A phenylalanine sits just ahead of the two glycines that end the small subunit of molybdopterin converting factor from Actinomycetes. Its ring was the landmark of the site for an antibody Fv designed against this protein. The structures and binding outcomes described here are all computed predictions, with no affinity measurements behind them.

Target sequence: MAVVTVRYWAGAKRAAGVDHEMLAADTVGRLRAVLAERPALLQLSVVASFLVDGQRAHDTTALGDGAEVDVLPPFAGG

Starting Fv: VH: EVQLVQSGAEVKKPGSSVKVSCKASGGSFIDVDASWVRQAPGQGLEWMGVINLLFDTANYAQKFQGRVTITADESTSTAYMELSSLRSEDTAVYYCAREFLDLSRGKRSIYWGQGTLVTVSS VL: NFMLTQPHSVSESPGKTVTISCTRSSGSITVRYVQWYQQRPGSAPTTVIYDDDKRPSGVPDRFSGSIDSSSNSASLTISGLKTEDEADYYCQSVNYLEMYAVFGGGTKLTVL

Predicted structure:
């Protein structure tokens, strides 16, 4: 199980209550499910886009140890 | 630093369409979304819609639903807004407002284009 | 949808402090971040506050943003007013789940 740094942007940061955190997941889809387990992040987790090491990612994208994941709402104006 | 440059002013007849462009240049950045906002003479800012550049999905204000189309060309870093069935009430300055991320600095930035005057007259 | 209500105009003397309010009509102001934009006459808007209280590079620290949950409002505060601060100011908030944004009606700041 990879341990990754998750950074939150815009409205995702407000929903998470922190700028970043360390989470364990081996795919983006697993990370989305981890976020969905937290009530404050459930709605965000459904609509969020993910970048892995600066690259656009999909739920099947693998995560290695030390990967940097950015979590973005679909419309970041807030 | 990002710069947004919009296409030039246009004079249009009622019933026609206009397509305004908004090209981003400068620096290294993640291109997140592009919104279009208009301002009629003497009036406030009116949100028209947005495109999410990561999923290529758009949403529009109800007032413009059916008349506006917002698109983007990732290869040229250009966003577009097309407004059809133009009326005199559509005379306004049209702005793009675009969001970018600087991942290395952890910064989010919202930049505005210079505006495009669209005049709709007989 | 919700509305953001701003006073039509505010005025204050150079060197003093002014606060511009932005009141949300429904739902909590604390649920989504608020942005503030400055528009000088004849110019495009520029961002002066994002994410409630963050300043973009180049915006003086005399500009600050805040949220008051009890009045369900956001505020833009400008201290040490200068004549160049005379402009229209707009608040904005978004609903990223439904992908729409709302602007306040704008506030004309006069520096006398």
């Amino acid at each position: 199980m990879a341990v990754v740094t998750v950074r939150y942007w815009a409205g995702a940061k407000r929903a998470a209550g922190v700028d970043h955190e360390m989470l364990a997941a081996d795919t983006v889809g697993r990370l989305r499910a981890v976020l969905a387990e937290r009530p404050a992040l459930l709605q965000l987790s459904v609509v969020a886009s993910f970048l892995v090491d600066g690259q656009r990612a999909h739920d099947t994208t693998a995560l290695g140890d030390g990967a940097e994941v950015d979590v973005l709402p679909p419309f970041a104006g807030g | 630093e990002v710069q947004l440059v919009q296409s030039g002013a246009e004079v249009k007849k009622p019933g026609s369409s206009v397509k305004v462009s908004c090209k981003a240049s400068g620096g290294s950045f993640i291109d997140v979304d592009a919104s279009w906002v208009r301002q009629a003479p003497g009036q406030g800012l009116e949100w028209m819609g947005v495109i999410n550049l990561l999923f290529d999905t758009a949403n529009y204000a109800q007032k413009f639903q059916g008349r506006v189309t917002i698109t983007a060309d990732e290869s040229t870093s250009t966003a577009y807004m097309e407004l059809s069935s133009l009326r005199s009430e559509d005379t306004a300055v049209y702005y793009c407002a675009r969001e970018f991320l600087d991942l290395s600095r952890g910064k989010r930035s919202i930049y505005w284009g210079q505006g495009t005057l669209v005049t709709v007259s007989s | 949808n919700f509305m953001l209500t701003q006073p039509h105009s505010v005025s204050e003397s150079p060197g003093k402090t002014v606060t511009i309010s932005c009141t949300r009509s429904s739902g909590s102001i604390t649920v989504r971040y608020v942005q503030w934009y400055q528009q000088r006459p004849g110019s495009a808007p520029t961002t002066v506050i994002y994410d409630d209280d963050k300043r973009p590079s180049g915006v003086p620290d005399r500009f600050s943003g805040s949220i008051d949950s009890s009045s369900n409002s956001a505020s833009l505060t400008i201290s040490g007013l200068k004549t160049e601060d005379e402009a229209d100011y707009y608040c904005q908030s978004v609903n990223y789940l439904e992908m729409y944004a709302v602007f306040g009606g704008g506030t004309k700041l006069t520096v006398l």

Residues are numbered sequentially along each chain, not by an antibody scheme. In the starting model, target Phe75 lay between the two variable domains, against heavy-chain Asp33, Trp47 and Val50 and light-chain Val94 and Ala101. CDR-H3 covered target Trp9, while salt bridges joined heavy-chain Glu74 to target Arg56 and light-chain Asp52 to target Arg14. Each design was made from, and compared with, the best one so far, called the reference.

## Design 1: CDR-H3 and CDR-L3

The first swaps were heavy-chain L103F + light-chain Q92Y. The leucine rested on target Trp9 and Leu51, with its backbone hydrogen-bonded to target Arg7, while the glutamine only grazed target Gly77.

The pair was predicted to weaken binding sharply. No reliable pose emerged, so there were no new contacts to interpret. Either ring may have been too bulky for its space.

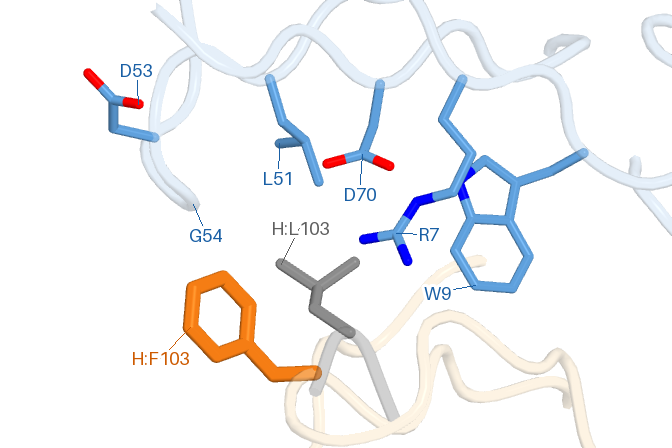
Heavy-chain L103F laid onto the earlier pose, with the old side chain gray, the new one orange, and target residues including Arg7, Trp9 and Leu51 blue. Each close-up shows one of several predicted models, with close polar atoms joined by dashes; a bond that most other predictions lack is treated as absent in the text.

## Design 2: An aspartate out, an aspartate in

Next came heavy-chain D102S + light-chain L97D. The original aspartate brushed target Trp9, and the leucine lay against target Gln43.

Predicted binding was much weaker. The serine found no stable partner, and the new aspartate only skimmed target Trp9. Light-chain Gln35 reached target Gly77, but heavy-chain Ile30 lost target Leu51 and light-chain Tyr96 lost target Val47. Replacing a packed leucine with a charge may have unsettled the fit, though the serine could share the blame.

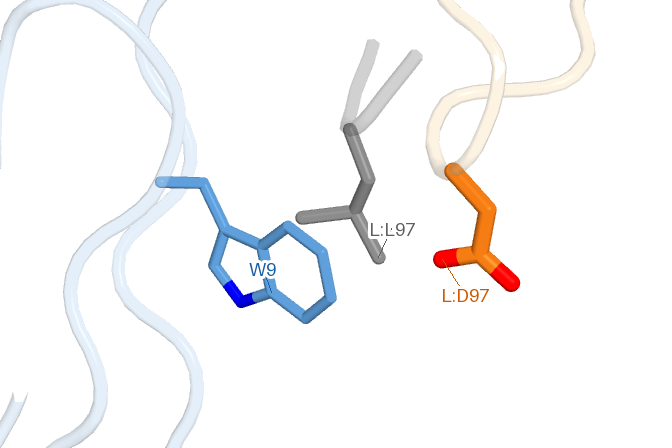
Light-chain L97D near target Trp9, with the old binder laid onto the new pose.

## Design 3: Two phenylalanines

Heavy-chain L103F + light-chain Y100F revisited the leucine on target Trp9 and Leu51, alongside a tyrosine at the fringe of target Phe75.

These swaps were also predicted to weaken binding greatly, and again the pose was too uncertain to read. Heavy-chain L103F, shared with design 1, became the main suspect, although it was never tested alone.

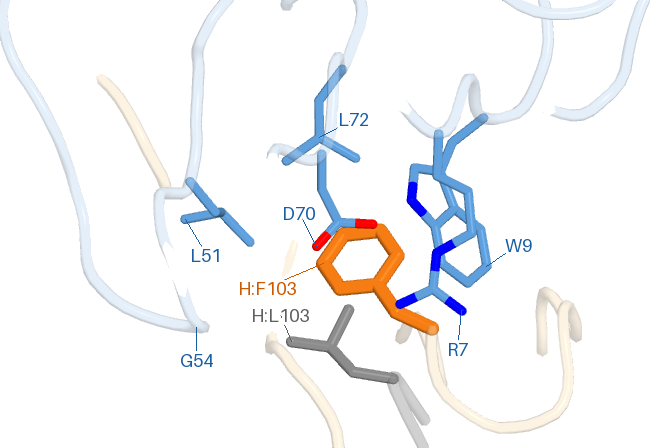
Heavy-chain L103F laid onto the earlier pose, near target Arg7, Trp9, Leu51 and Leu72.

## Design 4: A glycine in CDR-H3

Heavy-chain G106Y changed a glycine that made only glancing contact with target Arg7 and Trp9.

The swap was predicted to strengthen binding, and this design became the reference. The tyrosine lay against target Arg7, Trp9 and Asp19 and hydrogen-bonded to the target backbone at Tyr8 and Asp19. Light-chain Asp51 also gained a salt bridge to target Lys13. Tyrosine probably suited this partly polar patch because it offers both a broad ring for packing and a hydroxyl for hydrogen bonding.

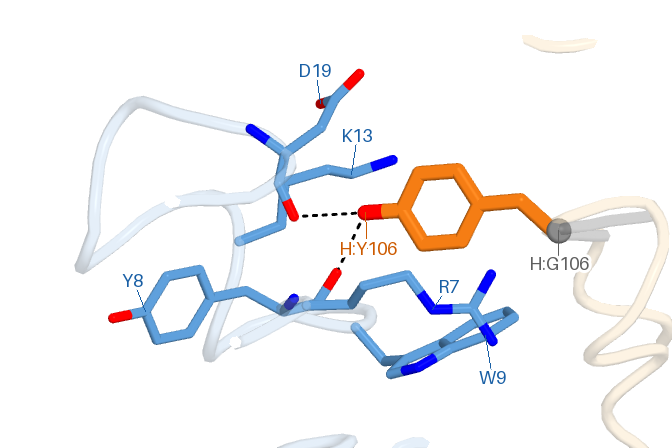
Heavy-chain G106Y with target Arg7, Tyr8, Trp9, Lys13 and Asp19.

## Design 5: Beside the target's phenylalanine

Heavy-chain D33I replaced an aspartate that, in the reference, touched target Phe75 and hydrogen-bonded to the backbone of target Ala76.

Predicted binding was essentially unchanged, and the swap was not kept. Isoleucine held the ring contact without the hydrogen bond. Heavy-chain Ser35, Trp47 and Ile110 picked up the target's terminal glycines, while contacts elsewhere with target Arg56, Ala76 and Lys13 disappeared. The gains and losses plausibly cancelled.

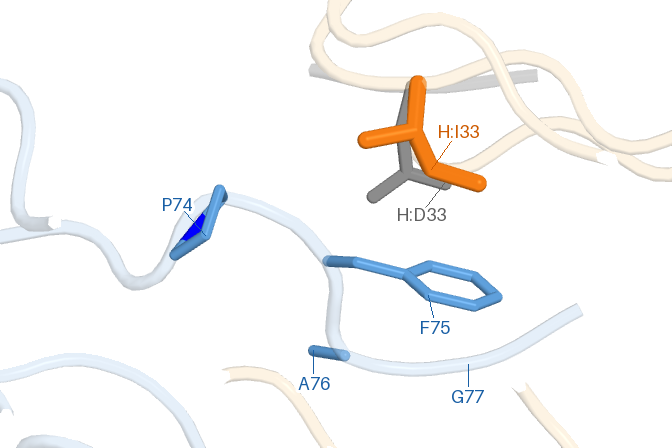
Heavy-chain D33I beside target Pro74, Phe75, Ala76 and Gly77.

## Design 6: CDR-H2 and CDR-L3

In heavy-chain L54Y + light-chain M99L, the outgoing leucine leaned on target Arg56 and the methionine on target Pro74.

Together they were predicted to weaken binding. Yet the tyrosine kept target Arg56, added Ser49 and hydrogen-bonded to the backbone of Ala57, and the new leucine still met target Pro74. The contacts did not explain this result.

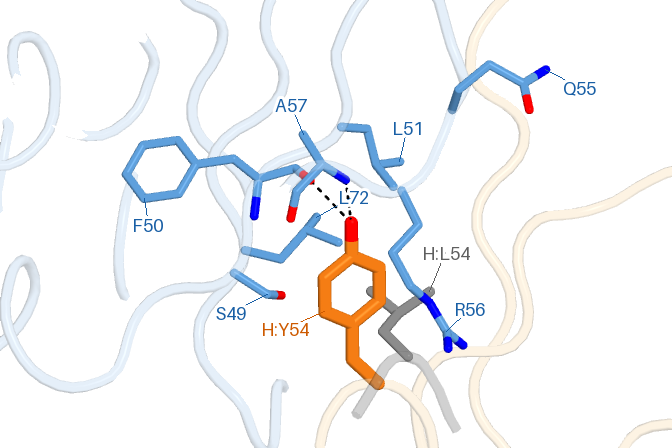
Heavy-chain L54Y among target residues including Ser49, Arg56 and Ala57.

## Design 7: Trading acids and leucines

Heavy-chain D33L + light-chain L97E altered the aspartate at target Phe75 and Ala76 and the leucine at target Gln43.

Modelled binding weakened. The new leucine kept target Phe75 but lost the bond to Ala76, the glutamate hydrogen-bonded to target Gln43, and the salt bridge to target Lys13 vanished. Since isoleucine had been tolerated at heavy-chain position 33, suspicion fell on the acid at light-chain position 97, echoing design 2. Neither design isolated it.

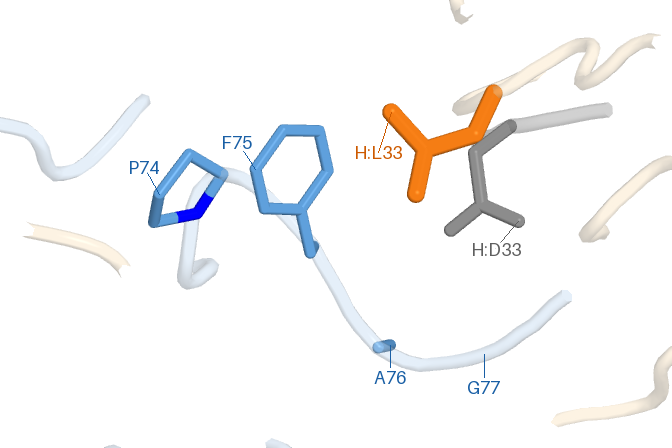
Heavy-chain D33L with target Pro74, Phe75, Ala76 and Gly77.

## Design 8: Two basic residues at the rim

Heavy-chain K107E + light-chain R32N replaced a lysine that grazed target Trp9 and an arginine that grazed target Arg14.

The combination was predicted to strengthen binding and became the reference. Both new residues stayed just as peripheral. Elsewhere, packing appeared at target Gly11, Gly77 and Gly78, while heavy-chain Asp33 lost its hydrogen bond and light-chain Asp51 its salt bridge. Less positive charge near target Arg7, Lys13 and Arg14 may have eased repulsion, but the direct contacts offered no clear explanation.

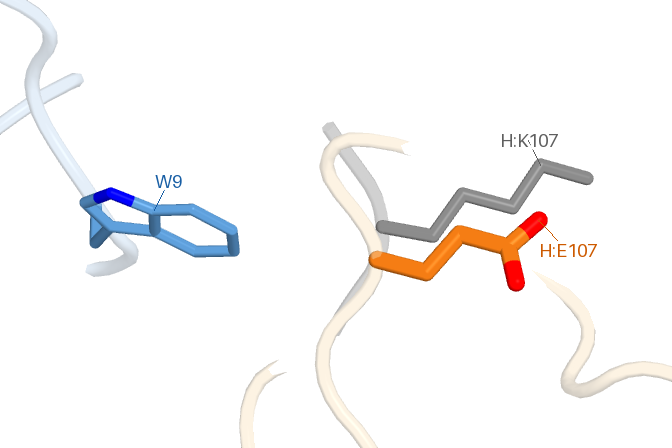
Heavy-chain K107E near target Trp9.

## Design 9: Tyrosine to leucine

Heavy-chain Y106L replaced the tyrosine that spanned target Arg7, Trp9 and Asp19 and bonded to the backbone of target Tyr8.

The prediction was weaker binding. Leucine still touched target Arg7 and Trp9 but gave up Asp19 and the hydrogen bond. Nearby, heavy-chain Leu103 lost its hold on target Arg7 and Leu51. As in design 4, the tyrosine's reach and polar tip appeared to matter, perhaps also steadying the loop.

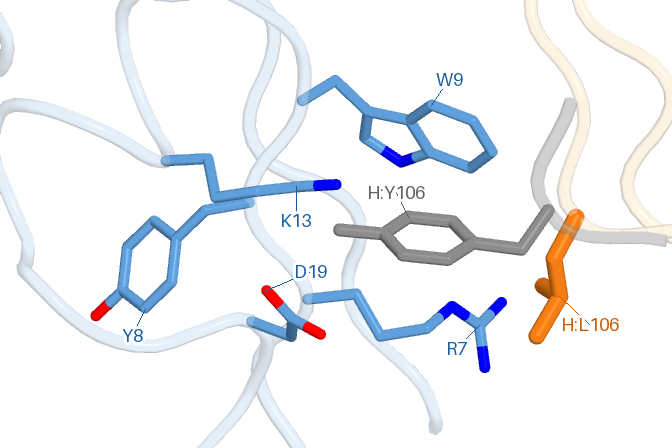
Heavy-chain Y106L facing target Arg7, Tyr8, Trp9, Lys13 and Asp19.

## Design 10: Two aspartates

Heavy-chain D102M + light-chain D51L put hydrophobic residues in place of aspartates that lightly touched target Trp9 and Ala10, respectively.

This was predicted to weaken binding severely. The pose shifted, leaving the methionine without a steady partner and the leucine at the edge of target Ser49 and His58. Heavy-chain contacts formed with target Ala12, Val47 and Gly78, while others with Leu51, Arg56 and Pro74 broke. One or both acids may have supported loop shape or complemented the target's basic residues.

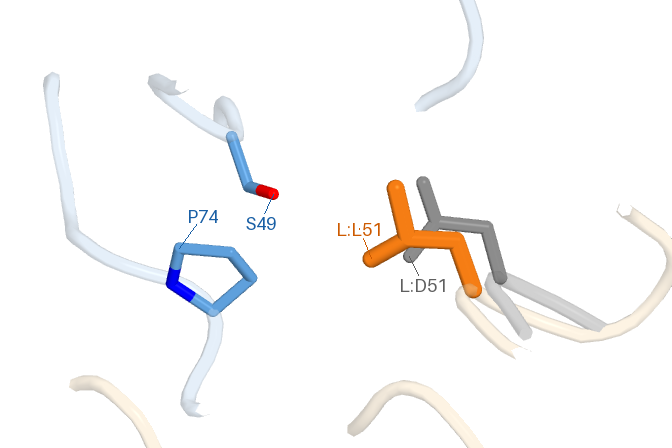
Light-chain D51L with target Ser49 and Pro74, the old binder laid onto the new pose.

## Design 11: Hydrophobic for hydrophobic

Heavy-chain L103I + light-chain M99F changed the leucine at target Arg7, Trp9 and Leu51 and the methionine at target Pro74.

Predicted binding held about level, so the reference stayed. Isoleucine preserved the backbone bond and the contact with target Trp9 but lost Leu51, while phenylalanine touched both target Pro74 and Val47. Heavy-chain position 103 seemed to accept a leucine-sized residue more readily than a ring, though the two swaps may have offset each other.

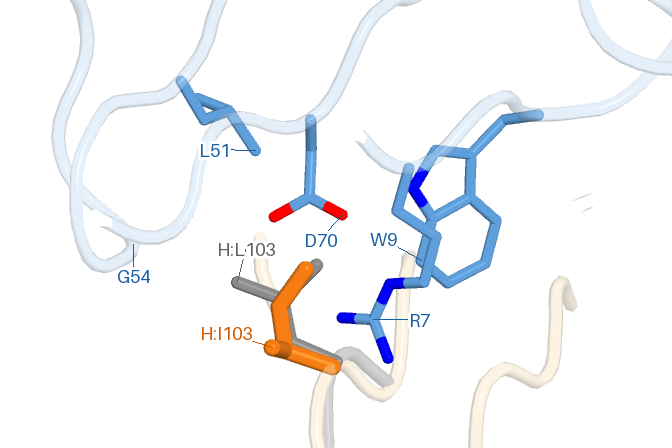
Heavy-chain L103I near target residues including Arg7, Trp9 and Leu51.

## Design 12: Larger side chains

Heavy-chain V50I + light-chain Y33W enlarged a valine against target Phe75 and a tyrosine against target Ala10, Gly11 and Arg14.

Binding was predicted to weaken substantially. Isoleucine kept its contact, while tryptophan left target Arg14 and reached Pro73, Phe75 and Ala76, hydrogen-bonding to the last. Meanwhile heavy-chain Asp33 and Glu99 and light-chain Tyr96 lost interactions with that same stretch. The larger ring may have displaced the tail's existing partners.

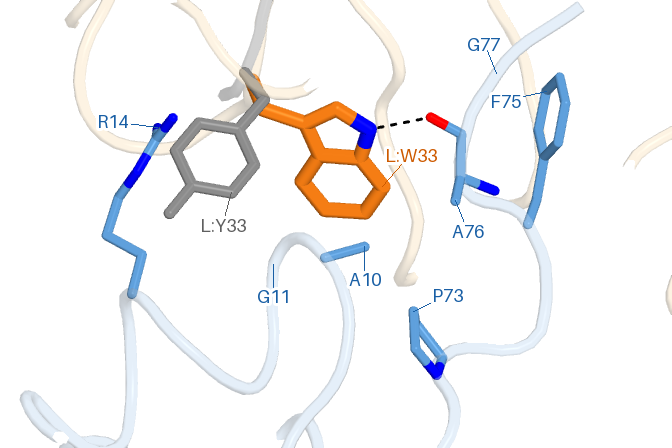
Light-chain Y33W among target residues including Ala10, Arg14, Pro73, Phe75 and Ala76.

## Design 13: Two light-chain loops

Light-chain Y33V + N95D changed the same tyrosine on target Ala10, Gly11 and Arg14, plus an asparagine with no consistent target contact.

The pair was predicted to strengthen binding and was carried forward as the reference. Valine touched only target Ala10, and the aspartate found no steady partner. However, light-chain Gln92 gained target Gly77 and light-chain Met99 gained target Phe75, while light-chain Lys54 no longer sat close to target Lys13. Extra room for the tail or better charge balance could explain the gain, so neither swap could claim it alone.

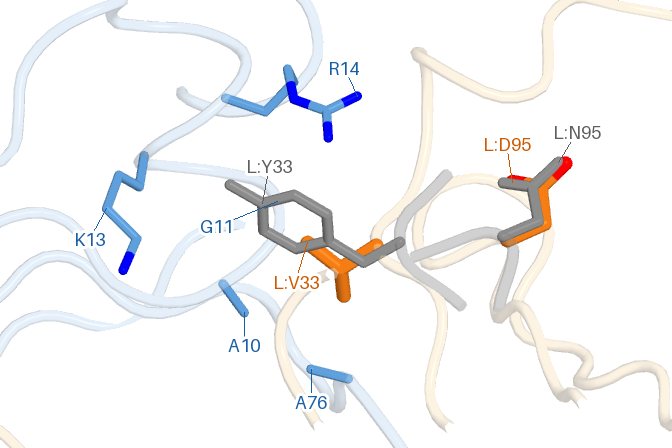
Light-chain Y33V + N95D with target Ala10, Gly11, Lys13, Arg14 and Ala76.

## Design 14: Glutamate to lysine

Heavy-chain E107K restored the original lysine where glutamate skimmed target Trp9.

The reversal made little difference to predicted binding, and glutamate was retained. Lysine made the same faint contact. Charge here seemed unimportant, hinting that light-chain R32N had mattered more in design 8, although the background had since changed.

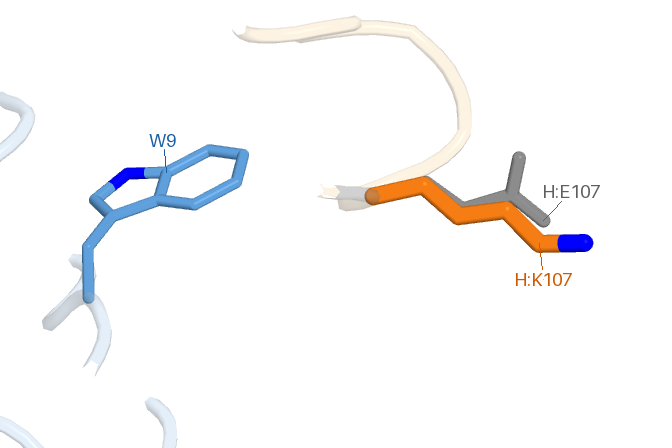
Heavy-chain E107K beside target Trp9.

## Design 15: The base of CDR-H3

Heavy-chain E99Y replaced a glutamate that hydrogen-bonded to the backbone of target Ala76.

This single swap was predicted to weaken binding sharply. Tyrosine pressed against that alanine without the hydrogen bond, although heavy-chain Arg108 now bonded to its backbone. A bulky ring probably fitted poorly where a slimmer, charged group had held the tail.

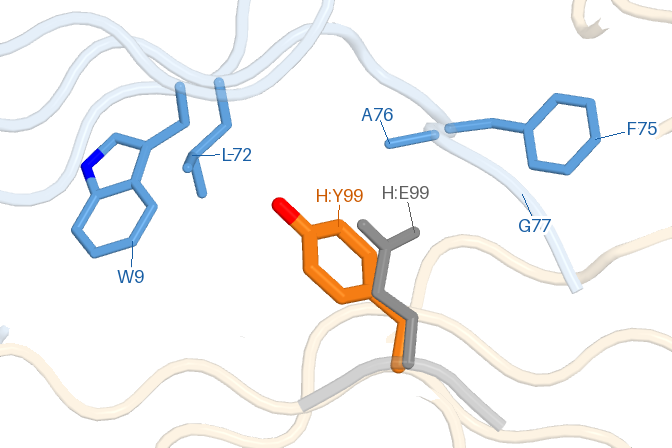
Heavy-chain E99Y with target Trp9, Leu72, Phe75, Ala76 and Gly77.

## What this target wants

Design 13 was the best overall, with much stronger predicted binding than the start and a confidently modelled interface. It carried heavy-chain G106Y + K107E and light-chain R32N + Y33V + N95D.

Final Fv: VH: EVQLVQSGAEVKKPGSSVKVSCKASGGSFIDVDASWVRQAPGQGLEWMGVINLLFDTANYAQKFQGRVTITADESTSTAYMELSSLRSEDTAVYYCAREFLDLSRYERSIYWGQGTLVTVSS VL: NFMLTQPHSVSESPGKTVTISCTRSSGSITVNVVQWYQQRPGSAPTTVIYDDDKRPSGVPDRFSGSIDSSSNSASLTISGLKTEDEADYYCQSVDYLEMYAVFGGGTKLTVL

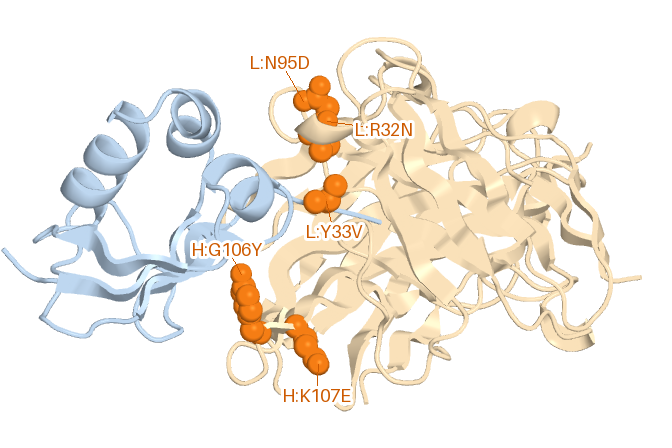
The whole final complex, with the target pale blue, the binder pale orange and side chains that differ from the start as orange spheres.

The predictions favored a largely hydrophobic cradle for target Phe75, including heavy-chain Trp47 and Val50 and light-chain Val94 and Met99. Polar side chains held the tail's backbone, namely heavy-chain Asn52 and Glu99 and light-chain Gln35, Tyr37 and Gln92. Around target Trp9, the favored arrangement had leucines at heavy-chain positions 101 and 103 and tyrosine at 106, the only gain traced to a single swap. Acidic residues faced target Lys13, Arg14 and Arg56.

The clearest things to avoid were tyrosine in place of heavy-chain Glu99, and glycine or leucine at heavy-chain position 106. Paired swaps also argued, less firmly, against phenylalanine at heavy-chain position 103, acids at light-chain position 97, and removing heavy-chain Asp102 or light-chain Asp51. With the same caution, the predictions favored a neutral residue over arginine at light-chain position 32, and a compact valine over tryptophan next door.